# Substitutions in a nanobody designed against a bacterial IclR-ED domain-containing protein

The target, a bacterial IclR-ED domain-containing protein (possibly one domain of it): MKLSYIEDLIDDHGQITLGYMSPVGCVAIANDESNSLAMLKQRPGESLQQLLERLDCAIASAVEDGEYLDEINPH

The starting binder, a nanobody of 116 residues: EVQLVESGGGLVQAGGSLGLSCSASGLVGIIFEMGWYRQAPGKQREFVARINIAFNIKYADTVKGRFTISRDNAKNTVYLQMNSLKPEDTAVYYCSSKLIGGEEYWGQGTLVTVSS

The site combines the target's strands, which carry Met21, Val24, Leu37 and Met39, with a polar loop around Asn35 and a tail running from Tyr68 to His75. The binder meets it with CDR1, CDR2 and CDR3. Residues are numbered sequentially along each chain, with no antibody numbering scheme.

All structures here, and every rise or fall in binding, come from computation and have not been checked by experiment. Each round makes one substitution in the template, meaning the best design so far, and is judged against it.

## Round 1: G29F

Q: The binder's Gly29, in CDR1, hydrogen-bonds through its backbone to the target's Asn73. What happens when it gains an aromatic ring?

A: G29F is predicted to diminish binding, and the template stays. The variant cannot be placed reliably on the target, so its contacts are unknown. A rigid ring may be awkward to fit beside the backbone hydrogen bond.

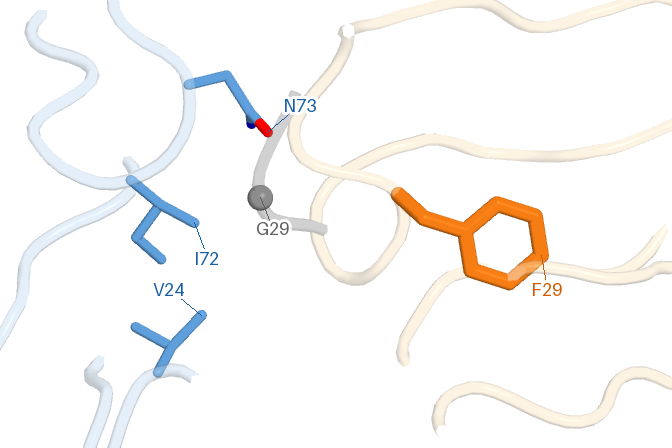
G29F laid onto the earlier design's pose near Val24, Ile72 and Asn73, with the old side chain gray, the new one orange and target residues blue. Here and below, any dashes link polar atoms that lie close in one sampled model; only those that persist from model to model count as bonds in the text.

## Round 2: G101R

Q: In CDR3, Gly101 only grazes the target's Ser36 and Tyr68. How does a long, charged arginine fare here?

A: G101R is predicted to stabilize the complex greatly, and it enters the template. Arg101 lies against Asn35 and Tyr68, hydrogen-bonds to Tyr68, and pairs its backbone with that of Ser36. It probably fills space that glycine leaves empty. Elsewhere, the binder's Ile30 reaches the target's Met39, Ile53 leaves the target's Ile29, and Glu103 comes close to the target's Asp70.

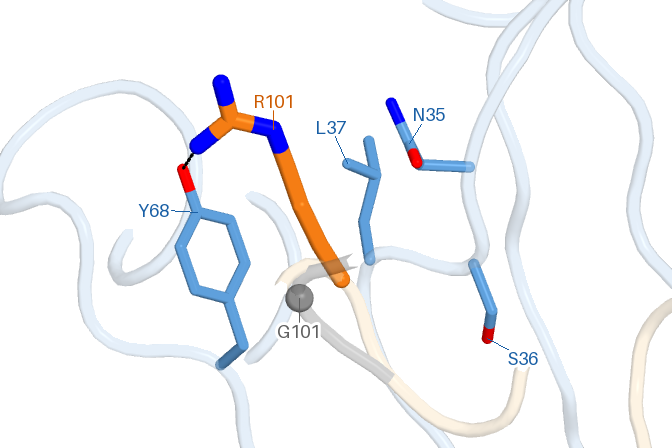
G101R with the target's Asn35, Ser36, Leu37 and Tyr68.

## Round 3: L99F

Q: Leu99 of CDR3 rests against the target's Asn73. Does phenylalanine make a difference?

A: Predicted binding is essentially unchanged, so Leu99 stays. Phe99 rests on the same asparagine and finds no new partner, which suggests that either bulky side chain can serve.

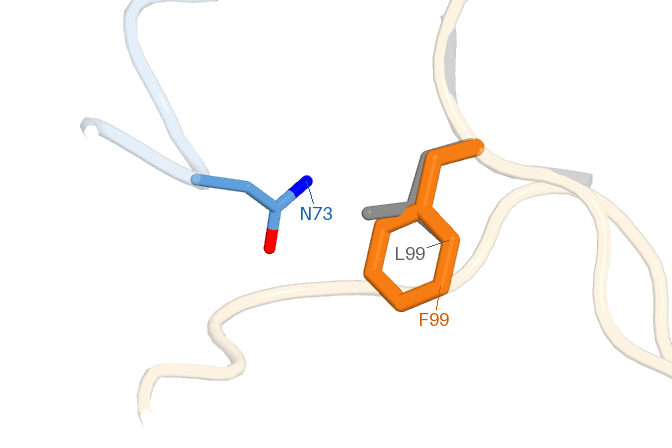
L99F beside the target's Asn73.

## Round 4: I100V

Q: The binder's Ile100, also in CDR3, sits among the target's Ser36, Leu37, Ala38, Met39, Tyr68 and Asp70. Valine has the same branching and one carbon fewer. What follows from that trim?

A: The variant is a far poorer predicted binder, with no dependable binding geometry, and Ile100 is kept. Isoleucine probably fits this pocket closely enough that shortening it leaves a costly gap.

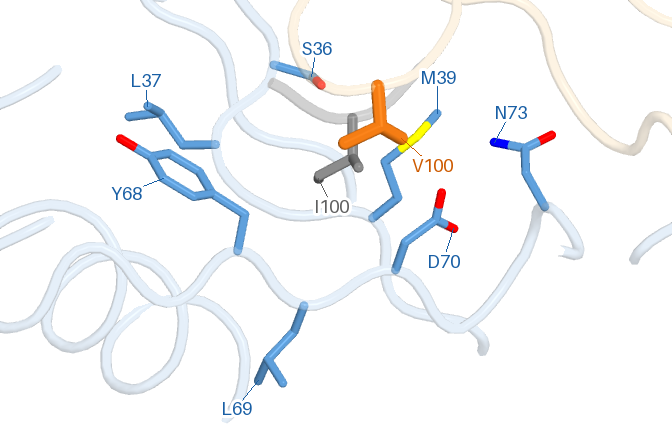
I100V with the target's Ser36, Leu37, Met39, Tyr68, Leu69, Asp70 and Asn73.

## Round 5: E103R

Q: Glu103 in CDR3 hydrogen-bonds to the target's His75 and lies near the similarly charged Asp70. What does reversing its charge do?

A: E103R is predicted to boost binding and is carried forward. Arg103 gives up the His75 bond and instead hydrogen-bonds to the backbone of Asn73 and Pro74, while the binder's Ile100 trades contact with Ser36 for Leu69. No salt bridge to Asp70 appears, so the gain may come from ending the repulsion, from the new hydrogen bonds, or from both.

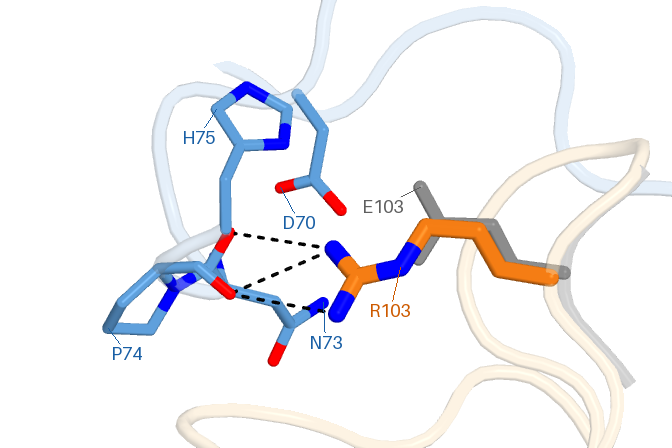
E103R with the target's Asp70, Asn73, Pro74 and His75.

## Round 6: F32Y

Q: Phe32 of CDR1 lies against the target's Asn31, Asn35 and Ser36. How does an added hydroxyl fare among these polar neighbours?

A: The tyrosine variant is a poorer predicted binder and is set aside. Tyr32 keeps the same neighbours and even adds a hydrogen bond to Asn31, so the contacts do not explain the loss. Perhaps that bond fails to repay the cost of stripping water from the hydroxyl.

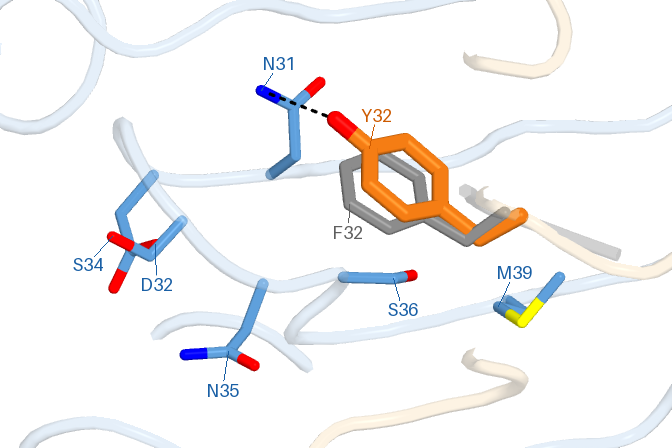
F32Y with the target's Asn31, Asp32, Ser34, Asn35, Ser36 and Met39.

## Round 7: I30T

Q: The binder's Ile30, in CDR1, nestles among the target's Met21, Val24, Val27, Met39 and Ile72, and its backbone hydrogen-bonds to Asn73. What is the effect of threonine?

A: I30T is predicted to destabilize the complex severely, and the model settles on no trustworthy arrangement. The template keeps Ile30. Threonine is shorter and polar, so it would probably underfill this hydrophobic patch and bury a hydroxyl among nonpolar groups.

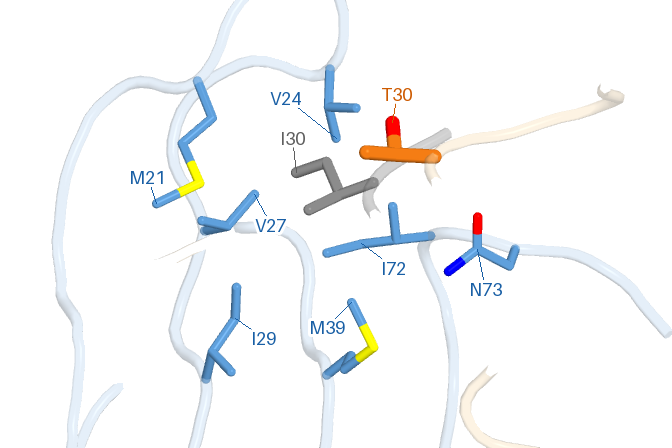
I30T with the target's Met21, Val24, Val27, Ile29, Met39, Ile72 and Asn73.

## Round 8: I30Y

Q: Ile30 still occupies that patch of methionines, valines and isoleucine. What if it becomes the larger tyrosine?

A: Predicted binding is sharply diminished, again without a credible pose, and Ile30 stays. The ring may be too large or too flat for the space. Together with threonine, it suggests that the patch favors a nonpolar side chain of about isoleucine's size.

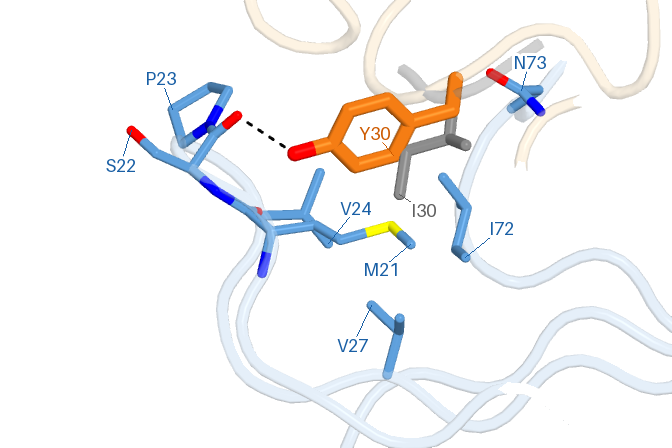
I30Y with the target's Met21, Ser22, Pro23, Val24, Val27, Ile72 and Asn73.

## Round 9: F32H

Q: Histidine offers a smaller, more polar ring than the binder's Phe32. How does it do against the target's Asn31, Asn35 and Ser36?

A: F32H gives a much poorer predicted binder, whose placement is uncertain, so Phe32 remains. As with tyrosine, added polarity brings no benefit. These polar target residues may be serving mainly as a surface for a broad nonpolar ring.

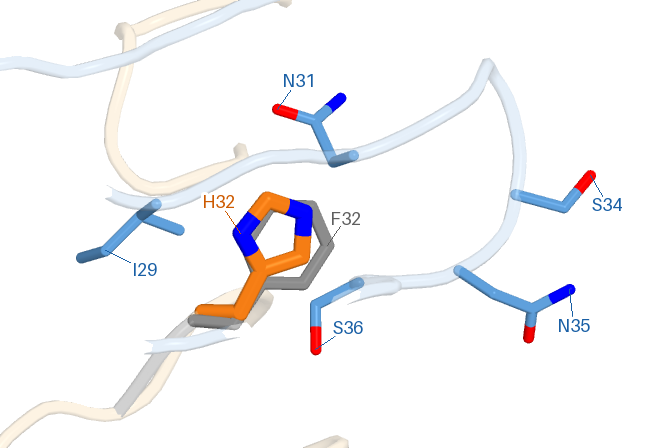
F32H with the target's Ile29, Asn31, Ser34, Asn35 and Ser36.

## Round 10: R101Y

Q: The binder's Arg101 now lies against the target's Asn35 and Tyr68, with its backbone bonded to that of Ser36. What changes with tyrosine?

A: The complex is predicted to be about as stable as before, and Arg101 is retained. Tyr101 reproduces these contacts, so a positive charge seems unnecessary here. Nearby, the binder's Ile100 shifts from Leu69 to Ser36, and Arg103 loses its bond to Asn73.

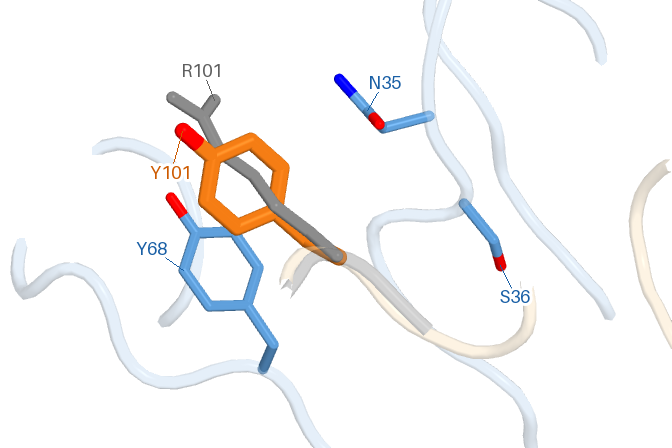
R101Y with the target's Asn35, Ser36 and Tyr68.

## Round 11: A54F

Q: Ala54, in CDR2, just brushes the target's Gln15 and Thr17. What comes of extending it to phenylalanine?

A: A54F is predicted to diminish binding heavily and is not adopted. Phe54 does pack against Thr17 and Met21, but the binder's Asn56 loses its hydrogen bond to Gln15, Ile30 loses Val27, and Ile100 exchanges Leu69 for Ser36. The ring probably makes room for itself by nudging the binder away from a closer fit.

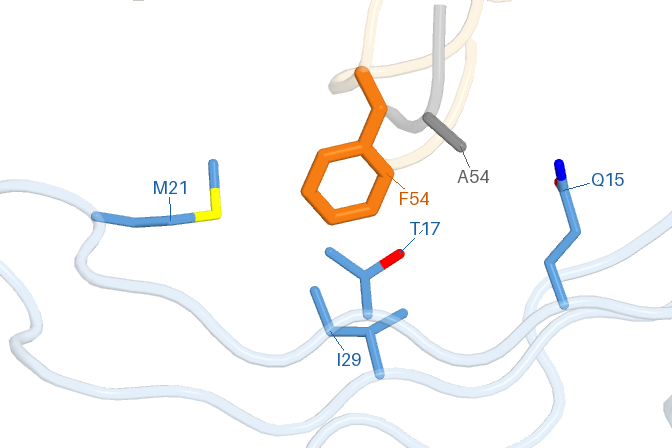
A54F with the target's Gln15, Thr17, Met21 and Ile29.

## Round 12: L99G

Q: The only target residue that the binder's Leu99 packs against is Asn73. What happens when glycine removes its side chain?

A: L99G is predicted to destabilize the complex strongly, leaving no convincing docked structure, and Leu99 stays. Since phenylalanine is tolerated, bulk seems to matter here. Glycine may both uncover Asn73 and loosen the loop that presents Ile100.

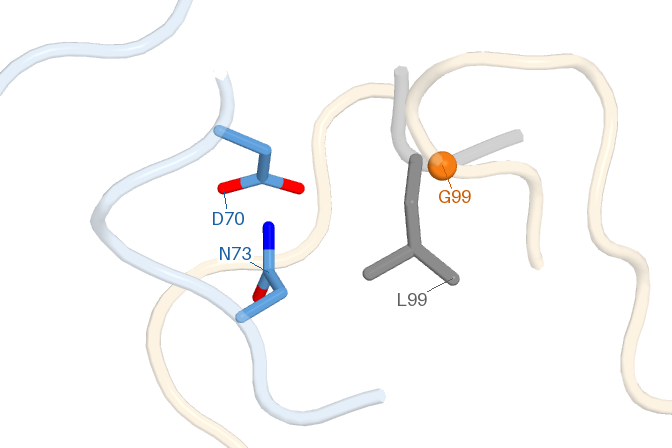
L99G with the target's Asp70 and Asn73.

## Round 13: R101L

Q: Arg101 spans the target's Asn35 and Tyr68 and pairs with the Ser36 backbone. How does leucine compare?

A: The leucine variant is a far poorer predicted binder, so arginine stays. Leu101 touches only Tyr68, losing both Asn35 and the backbone bond. In CDR1, Leu27 parts from the target's Pro74 and Gly29 loses its bond to Asn73, while Ile100 in CDR3 moves from Leu69 to Ser36. Arginine and tyrosine are long, with flat groups and polar tips, and these features may let them engage the Asn35 loop where glycine and leucine do not.

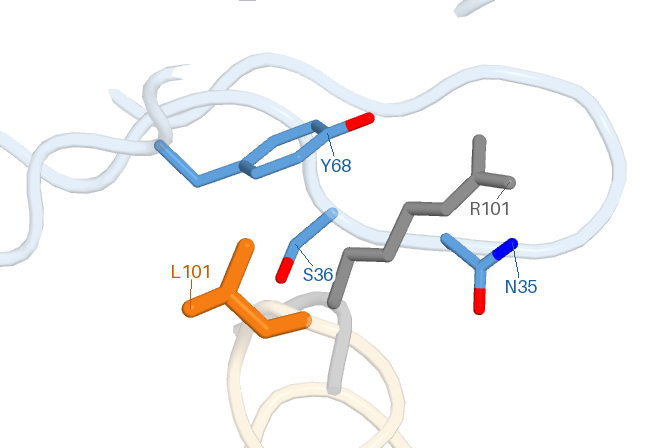
R101L with the target's Asn35, Ser36 and Tyr68.

## Round 14: R103Y

Q: The binder's Arg103 hydrogen-bonds to the target's backbone at Asn73 and Pro74. What does tyrosine do in its place?

A: Predicted binding holds roughly level, and the template is unchanged. Tyr103 drops those bonds and leans on His75 instead. Since two different sets of contacts do equally well, the earlier gain may owe much to removing glutamate from beside Asp70.

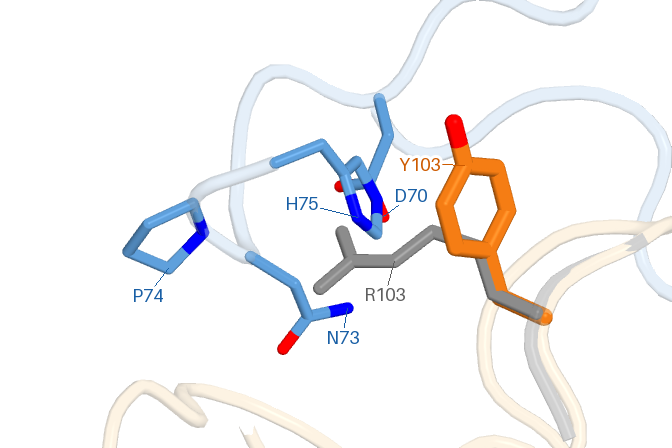
R103Y with the target's Asp70, Asn73, Pro74 and His75.

## Round 15: F32M

Q: Methionine is hydrophobic like the binder's Phe32, but slender and flexible. How does it fare on the target's Asn31, Asn35 and Ser36?

A: F32M is predicted to destabilize the complex greatly, and no reliable pose emerges. Phe32 is kept. Hydrophobicity alone appears insufficient: tyrosine, which preserves the six-membered ring, loses less than methionine or histidine, so the ring's size and shape probably count.

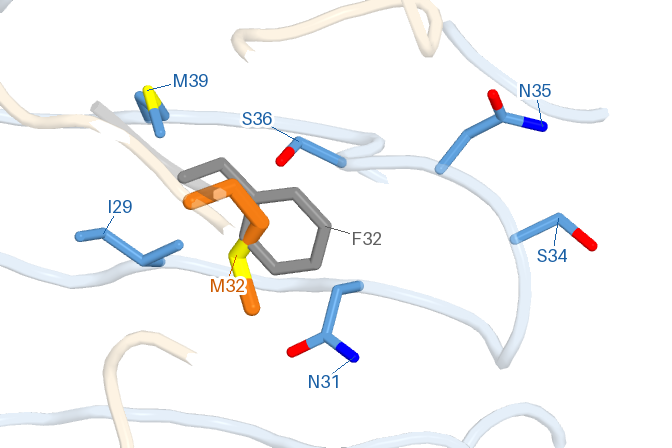
F32M with the target's Ile29, Asn31, Ser34, Asn35, Ser36 and Met39.

## Round 16: G29R

Q: Gly29 in CDR1 still offers its backbone hydrogen bond to the target's Asn73. What does arginine do at this position?

A: G29R is predicted to boost binding and joins the template. Arg29 keeps the backbone bond and adds packing against Val24, Ile72 and Pro74. Meanwhile, the binder's Ile30 loses Val27, Ile100 swaps Leu69 for Ser36, and Arg103 lets go of Asn73. Arginine's flexible stem can probably drape over this nonpolar surface in a way a rigid ring cannot, although phenylalanine was tried in an earlier template.

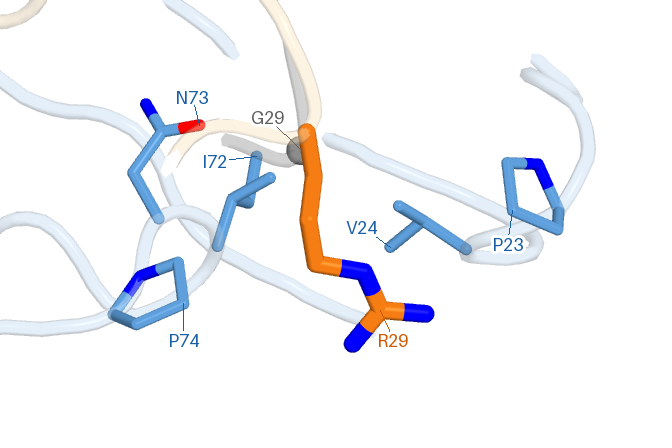
G29R with the target's Pro23, Val24, Ile72, Asn73 and Pro74.

## The design with G29R, G101R and E103R

The best design overall carries these three substitutions. It is a far better predicted binder than the starting nanobody, and its interface is modelled with confidence.

Its sequence: EVQLVESGGGLVQAGGSLGLSCSASGLVRIIFEMGWYRQAPGKQREFVARINIAFNIKYADTVKGRFTISRDNAKNTVYLQMNSLKPEDTAVYYCSSKLIRGREYWGQGTLVTVSS

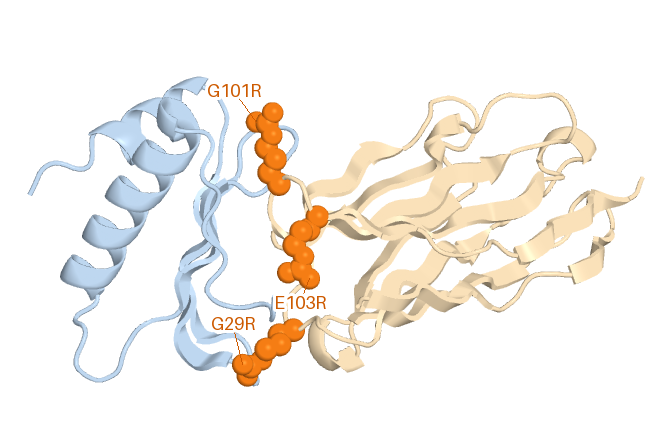
The whole final complex, with the target pale blue, the binder pale orange and the side chains that differ from the start as orange spheres.

## What this target wants from a binder

The predictions favor a closely fitted nonpolar core: isoleucine at binder position 30 for the target's Met21, Val24, Met39 and Ile72, isoleucine at 100 for the pocket around Leu37, Met39 and Tyr68, and phenylalanine at 32 against Asn31, Asn35 and Ser36. Every replacement tried at these positions lowers predicted binding, even a conservative one.

Around that core they allow more choice. Position 101 does well with arginine or tyrosine, reaching Asn35 and Tyr68 while its backbone pairs with Ser36. Position 99 takes leucine or phenylalanine against Asn73, position 103 takes arginine or tyrosine beside the target's tail, and position 29 favors arginine with its backbone bond to Asn73 intact.

The predictions argue against glycine at 99, glycine or leucine at 101, phenylalanine at 29 or 54, and a negative charge at 103 near the target's Asp70. They also suggest that an extra contact is worth little if it disturbs the fit of the rest of the interface.